Fitting a nanobody to a DUF4258 domain-containing protein

How can a binder cover nonpolar side chains on a helical surface while satisfying the charged and polar groups among them? That is the problem posed by this site on a bacterial DUF4258 domain-containing protein.

Target: MKIIRDCFGRSIRLTDERMAHILQHPEMIDMEAEIDRVLQSPSEVRLSRSDQSVQLFYEYYAKTRVGGKWLSVVVKYANDDGFVVTAYLTDRLKPGECIWPKK

Starting nanobody: QVQLQESGGGLVQAGGSLRLSCAASGSLASVTVAGWYRQAPGKQREFVAISIRENLNYAGSVKGRFTISRDNAKNTVYLQMNSLEPEDTAVYYCNVLKDGRQYWGQGTQVTVSA

Computed backbone of the complex, before any changes:
Amino acid sequence: MKIIRDCFGRSIRLTDERMAHILQHPEMIDMEAEIDRVLQSPSEVRLSRSDQSVQLFYEYYAKTRVGGKWLSVVVKYANDDGFVVTAYLTDRLKPGECIWPKK
Amino acid sequence: QVQLQESGGGLVQAGGSLRLSCAASGSLASVTVAGWYRQAPGKQREFVAISIRENLNYAGSVKGRFTISRDNAKNTVYLQMNSLEPEDTAVYYCNVLKDGRQYWGQGTQVTVSA
Repeated sequence: MKIIRDCFGRSIRLTDERMAHILQHPEMIDMEAEIDRVLQSPSEVRLSRSDQSVQLFYEYYAKTRVGGKWLSVVVKYANDDGFVVTAYLTDRLKPGECIWPKK
Repeated sequence: QVQLQESGGGLVQAGGSLRLSCAASGSLASVTVAGWYRQAPGKQREFVAISIRENLNYAGSVKGRFTISRDNAKNTVYLQMNSLEPEDTAVYYCNVLKDGRQYWGQGTQVTVSA
């Protein structure tokens, strides 16, 4: 397990079991370092519309195994602590209130 | 930090068997995730087999033919490969996860001739 400080200064847990599940997707095998970077310095963070305890961290990467894609890292929070639920590459950001960058 | 060294690759005829070994620095007892990946010429590295604690999972193309295991006394992860086919030709990589980081070996070549 590792702990990452997110862009808000919160502690995010990433377990080896969650990482293993993420890495079973072939396009994610080379994205380990990018998960850390997106949590620390995302382009954008959005609240999930379906679960207010969930936030999605986004950063665009021009060169992935599947071309230019957004990396989405899904985090669930309780107070100031959270854990990574999953991560995936996508063409589209999910709708939701943007909370980063701060306005 | 974990160092991994694969061995056991080579040339084998279709229908044959090989056992790959991956020697790890330090104890594997604290490592809950270990796996094998492969990369054929001109293709991307792909998942072959993974052990998450006691749970084993395999790529569909190798299920029933390949078996991942480990020996904690020898600090070694194994891939037993049976009923080999030419399509199994690739460089095979050992992988472990520790503290949210991947560690890879340098790979061992497996060549399956018709």

Nothing here is measured in a laboratory: structures and outcomes alike are computed predictions. Numbering runs sequentially along each chain, without an antibody scheme, and every replacement is in the nanobody.

The starting nanobody is the current lead until a mutant outperforms it. Its CDR3 loop meets target Lys2, Asp16, Met19, Ala20, Leu23, Ile29 and Glu32, while CDR1, CDR2 and the framework add further contacts.

1. Q: What comes of asparagine in place of Ile52 in CDR2, with isoleucine in place of Leu97 and threonine in place of Gly100 in CDR3? A: The prediction is about level, so the current lead stays. Position 52 loses target Ala20 and His21, and position 97 loses Leu23. Thr100 adds packing against target Lys2 and Leu14, which may compensate.

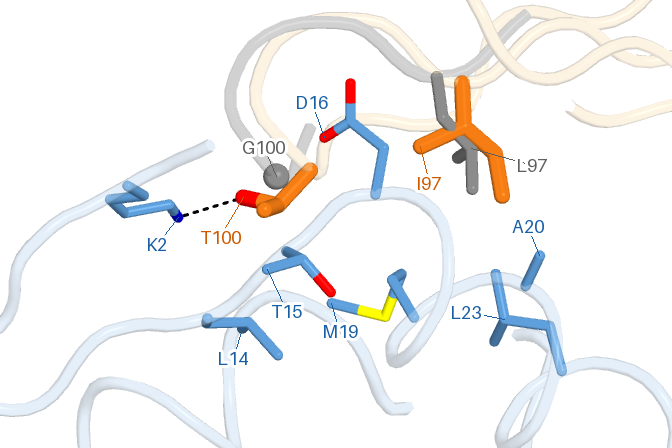
Thr100 and Ile97 are shown near target Lys2, Leu14, Asp16 and Leu23, with old side chains gray, new ones orange and target residues blue. Throughout, dashed lines are the polar contacts of just the one model drawn; some don't hold up in repeat predictions, and the text doesn't count them.

2. Q: How does CDR3 take arginine in place of Lys98, threonine in place of Asp99 and lysine in place of Arg101? A: The mutant roughly ties in silico and is not kept. Positions 98 and 101 still only graze the target, and position 99 retains its backbone hydrogen bond to target Asp16.

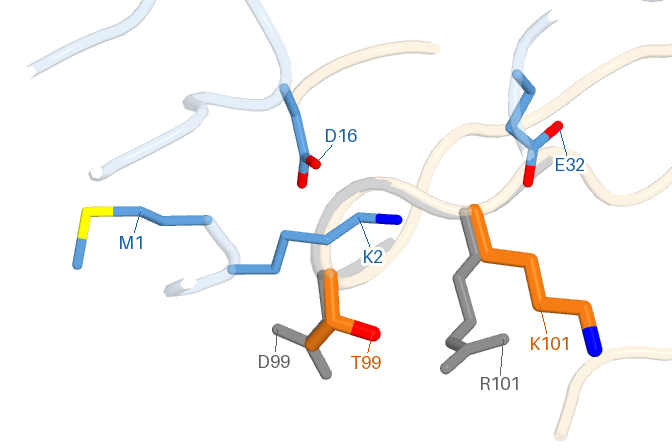
Thr99 and Lys101 appear with target Lys2, Asp16 and Glu32.

3. Q: What about histidine in place of Asn57 in CDR2, serine in place of Asp99 and arginine in place of Gly100? A: This comes out far behind in the prediction, with no reliable placement. The original residues hydrogen-bond to target Gln24, Asp16 and Lys2. Arginine might crowd or repel that lysine, but its effect is not isolated.

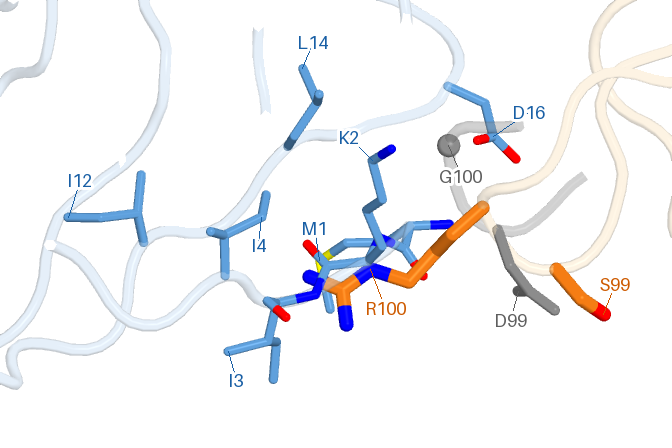
Arg100 and Ser99 are overlaid on the earlier pose near target Lys2, Leu14 and Asp16.

4. Q: What follows from tyrosine in place of Arg53 in CDR2 and proline in place of Gly100? A: The pair is predicted to destabilize the complex greatly, leaving its geometry uncertain. Tyrosine cannot reproduce the salt bridge to target Glu17. Proline lacks a backbone NH, which may matter where glycine bonds to target Lys2 and Asp16.

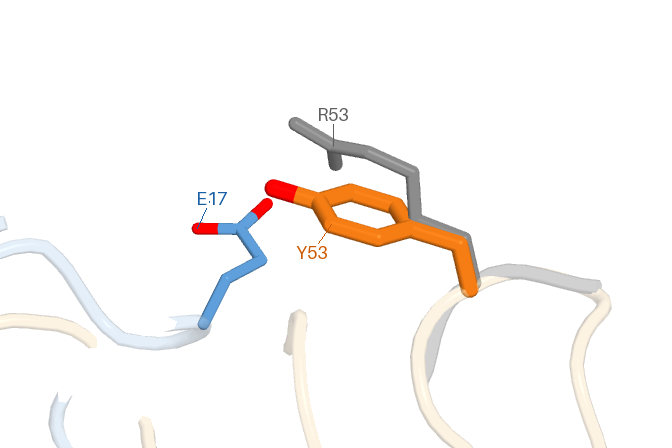
Tyr53 is overlaid on the earlier pose beside target Glu17.

5. Q: How does isoleucine in place of Val33 in CDR1 fare with serine in place of Leu97? A: It comes out about even in the prediction and is not kept. The nanobody shifts: Ile33 meets target Leu23 and Glu32 instead of Asp16 and Ala20. Ser97 trades leucine's packing for a hydrogen bond to target Glu32, perhaps balancing the loss.

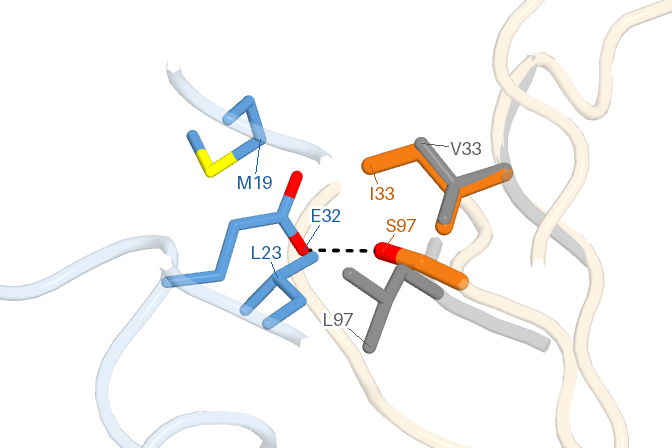
Ser97 and Ile33 appear near target Met19, Leu23 and Glu32, with the old binder superimposed on the new pose.

6. Q: What happens with leucine in place of Ile50 in CDR2 and tryptophan in place of Asp99? A: Little changes in silico, and the current lead stands. Leu50 reaches target Gln24 as well as Ala20. Trp99 only brushes target Met1, Lys2 and Asp16, without the earlier backbone bond.

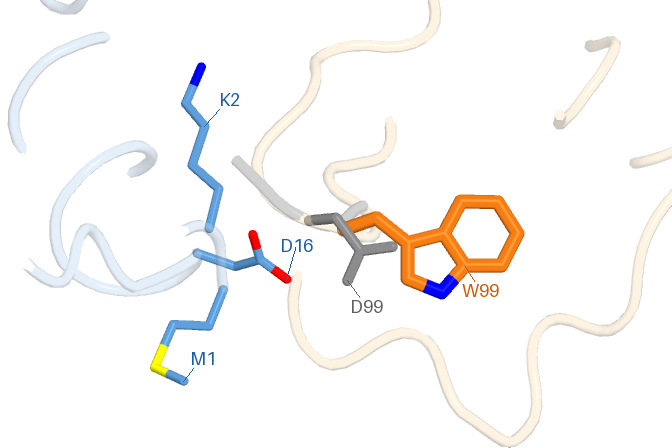
Trp99 is drawn with target Met1, Lys2 and Asp16.

7. Q: What of tyrosine in place of Ile52, lysine in place of Arg53 and proline in place of Leu97? A: The mutant underperforms in silico. It docks differently, with Tyr52 taking Leu97's patch of target Asp16, Met19, Ala20 and Leu23. Lys53 pairs with target Asp16 instead of Glu17, and Pro97 moves to target Ile29. This arrangement seems a poorer substitute for CDR3 covering the helix.

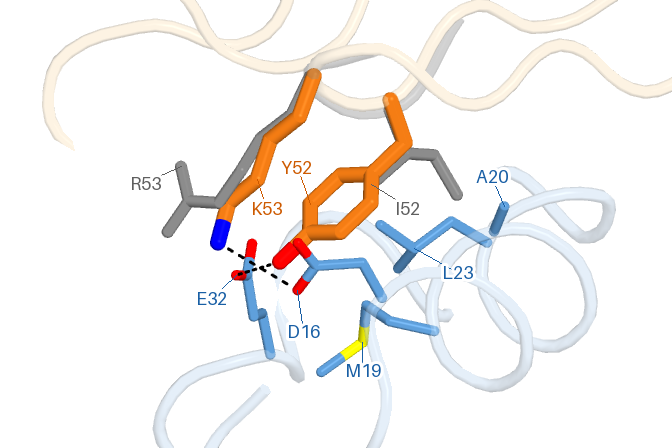
Tyr52 and Lys53 appear near target Asp16, Leu23 and Glu32, with the old binder superimposed on the new pose.

8. Q: How do asparagine in place of Ile52, glutamate in place of Asp99 and lysine in place of Gly100 fare? A: They fall far behind in the prediction, yielding no dependable structure. Asn52 is tolerated in mutant 1 and Glu99 preserves the charge, so suspicion falls on Lys100, a long cation introduced near target Lys2.

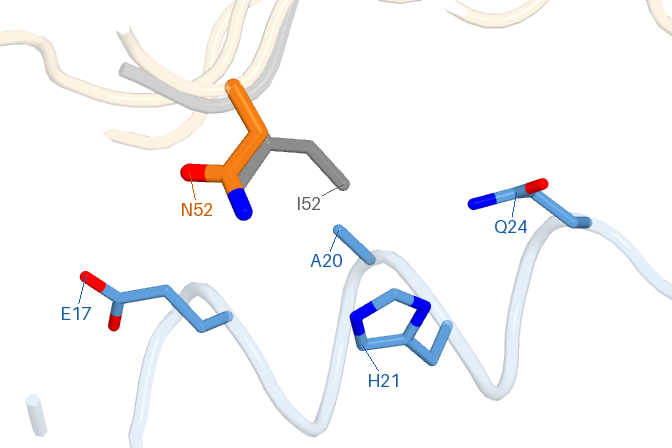
Asn52 is overlaid on the earlier pose near target Glu17, Ala20 and His21.

9. Q: What results from leucine in place of Ile52 and phenylalanine in place of Leu97? A: Together they are predicted to destabilize the complex severely. Both original residues rest against the target helix around Ala20. The replacements remain nonpolar, which suggests a problem of shape, but the placement is too uncertain to blame either.

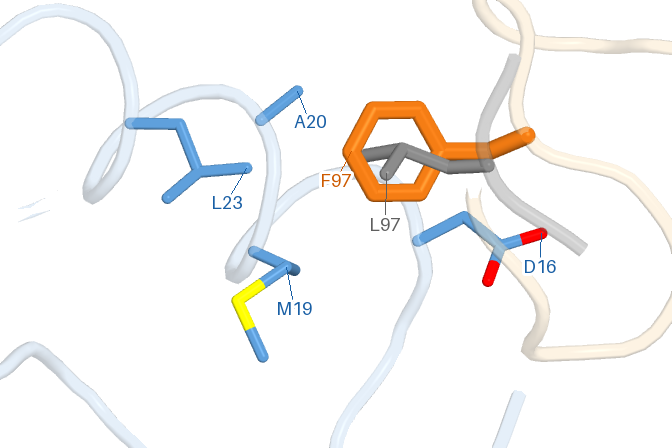
Phe97 is shown with target Asp16, Met19, Ala20 and Leu23.

10. Q: What about leucine in place of Ile52, tyrosine in place of Gly100 and lysine in place of Gln102 in CDR3? A: This underperforms heavily in silico and finds no convincing fit. In the current lead, Gln102 touches target Leu23 and hydrogen-bonds to Glu32 and the Ile29 backbone. Disturbing that network or adding bulk at position 100 could contribute.

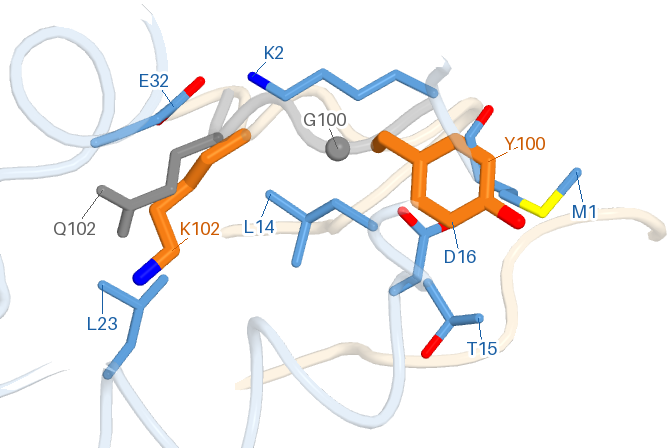
Lys102 and Tyr100 are overlaid on the earlier pose near target Lys2, Asp16 and Glu32.

11. Q: And leucine in place of Ile50, tyrosine in place of Gly100 and phenylalanine in place of Gln102? A: The prediction puts this far behind, with no trustworthy contacts. Phenylalanine cannot make glutamine's side-chain hydrogen bonds, though Tyr100, shared with mutant 10, is also a plausible cause.

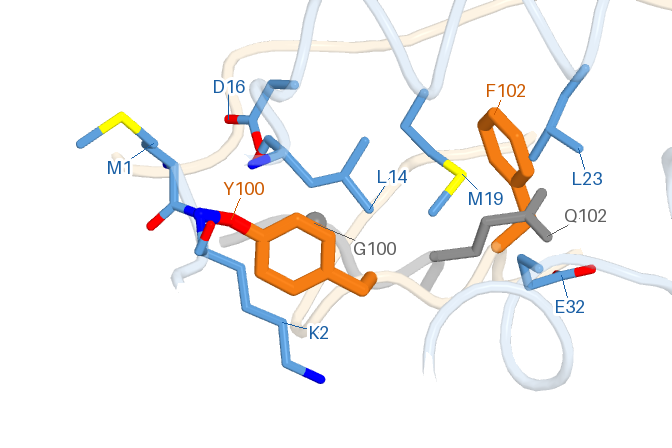
Tyr100 and Phe102 appear with target Lys2, Asp16, Leu23 and Glu32.

12. Q: What comes of threonine in place of Arg53 and histidine in place of Leu97? A: The mutant comes out behind in the prediction, and its placement is doubtful. Threonine cannot form the salt bridge to target Glu17, and polar histidine may suit target Met19 and Leu23 less well than leucine.

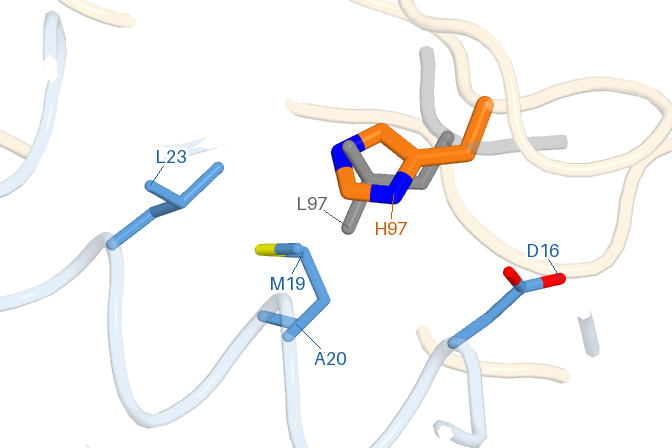
His97 is drawn with target Asp16, Met19, Ala20 and Leu23.

13. Q: What does glutamate in place of Asp99 do alone? A: It leaves the prediction essentially unchanged and is not kept. The backbone bond to target Asp16 gives way to glancing contact. This tolerance strengthens the case against Lys100 in mutant 8.

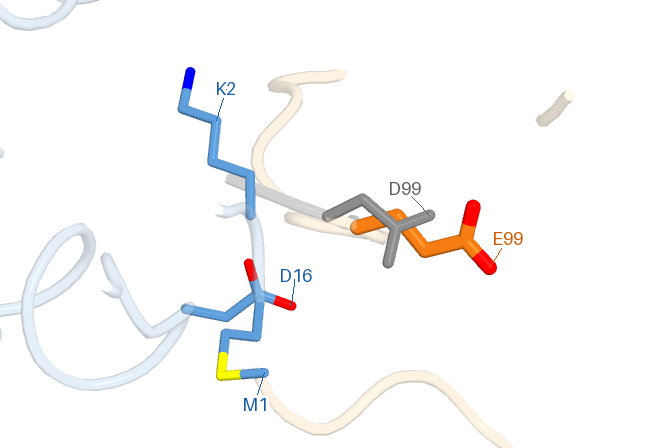
Glu99 appears beside target Met1, Lys2 and Asp16.

14. Q: How does valine in place of Ile50 fare with tryptophan in place of Asp99? A: It comes out ahead in the prediction and becomes the current lead, carrying both replacements. Val50 leaves target Ala20 and only skims Gln24, while Trp99 grazes target Met1, Lys2 and Asp16. Mutant 6 differs only at position 50, so valine is favored over leucine here, though the contacts do not explain why.

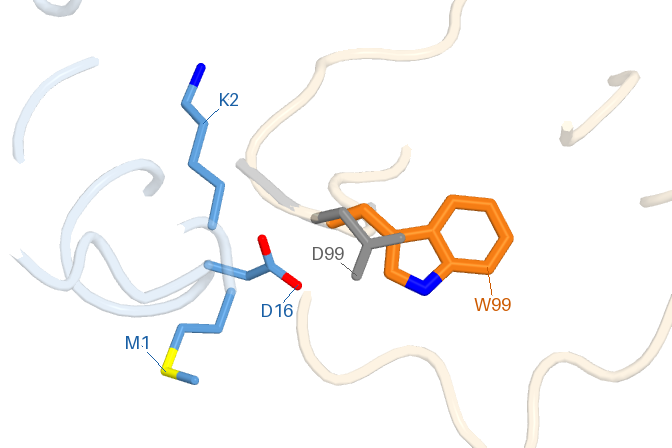
Trp99 is shown near target Met1, Lys2 and Asp16.

15. Q: What follows from asparagine in place of Arg53, tyrosine in place of Leu97 and alanine in place of Gln102? A: The trio is predicted to stabilize the complex, and all three pass into the current lead. Asn53 gives up target Glu17, Tyr97 covers leucine's patch, and Ala102 keeps only the backbone bond to target Glu32. Framework Tyr37 now touches target Leu23 and hydrogen-bonds to its backbone. Alanine may make room for the tyrosines, but no single replacement can take the credit.

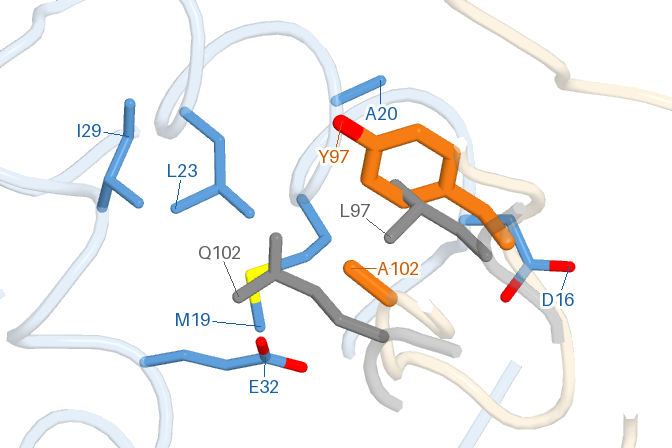
Tyr97 and Ala102 appear with target Met19, Leu23, Ile29 and Glu32.

16. Q: What does threonine in place of Val50 do? A: It underperforms the current lead in silico. Both residues just graze target Gln24, so the contacts offer no explanation. Since they are similar in size, the hydroxyl may be unwelcome here.

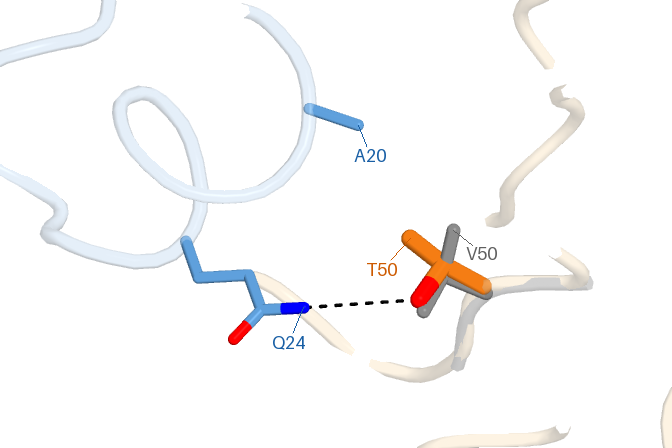
Thr50 is drawn with target Ala20 and Gln24.

17. Q: What about isoleucine in place of Val33 and arginine in place of Tyr97? A: The pair comes out behind in the prediction. Ile33 adds contact with target Glu17, and Arg97 forms a salt bridge with target Glu32. However, both position 97 and framework Tyr37 lose target Leu23, which may outweigh those gains.

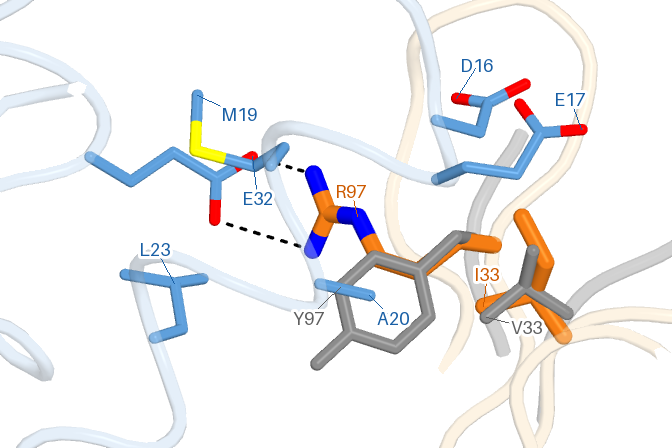
Arg97 and Ile33 appear with target Asp16, Glu17, Leu23 and Glu32.

18. Q: What happens with isoleucine in place of Leu28 in CDR1? A: This mutant outperforms in silico and becomes the current lead. Neither residue makes lasting contact with the target. Elsewhere, the nanobody's Ile52 regains target Ala20, Asn57 bonds to target Gln24, and Arg45 recovers its backbone bond to target Arg65. The effect is presumably indirect, perhaps through loop shape.

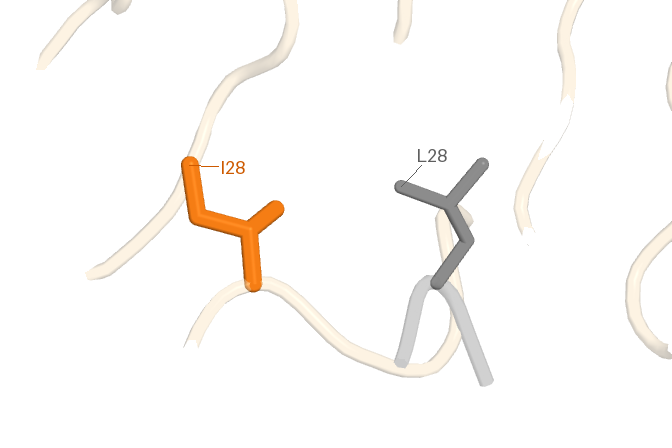
Ile28 is shown with the old binder superimposed on the new pose and no target residue close enough to draw.

19. Q: How do tryptophan in place of Tyr97, serine in place of Gly100 and isoleucine in place of Arg101 fare? A: They are predicted to destabilize the complex greatly, and no reliable arrangement emerges. Arg101 has only marginal contacts, so likelier causes are an oversized ring against the target helix or disturbed backbone bonds to target Lys2 and Asp16.

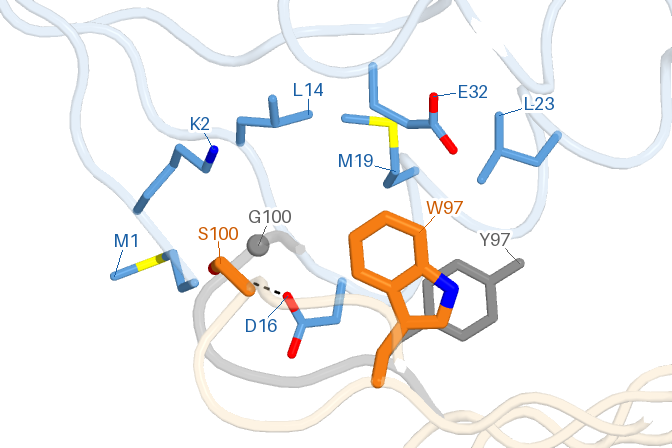
Trp97 and Ser100 appear with target Lys2, Asp16, Met19 and Leu23.

The best design is mutant 18, far ahead of the start in the prediction and with a confidently modelled interface. It carries Ile28, Val50, Asn53, Tyr97, Trp99 and Ala102.

Final nanobody: QVQLQESGGGLVQAGGSLRLSCAASGSIASVTVAGWYRQAPGKQREFVAVSINENLNYAGSVKGRFTISRDNAKNTVYLQMNSLEPEDTAVYYCNVYKWGRAYWGQGTQVTVSA

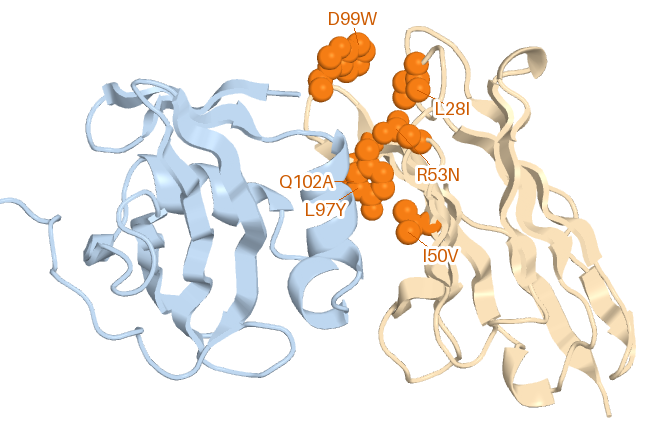
The whole final complex shows the target in pale blue, the binder in pale orange and the changed side chains as orange spheres.

The predictions favor a binder that covers target Asp16, Met19, Ala20 and Leu23 from position 97, with leucine or, in the best combination, tyrosine alongside Ala102 and Asn53. Backbone hydrogen bonds from positions 99, 100 and 102 engage target Lys2, Asp16 and Glu32, and position 99 accepts varied side chains. Nonpolar Val33 and Ile52 rest on the helix, while Phe47 and polar Asn57 meet target Gln24. The aromatic framework residues Tyr37 and Trp104 cover target Ile29, and Gln44 and Arg45 meet target Arg65. Valine at 50 and isoleucine at 28 are favored despite little or no direct contact, and the salt bridge to target Glu17 is dispensable.

The predictions also favor keeping Gly100. Only the mutant with threonine there holds level, while those with arginine, lysine, proline, tyrosine or serine fall far behind, though always alongside other replacements. They argue against threonine at 50 and, with the same caution about combined replacements, against leucine or tyrosine at 52 and proline, histidine, arginine, phenylalanine or tryptophan at 97.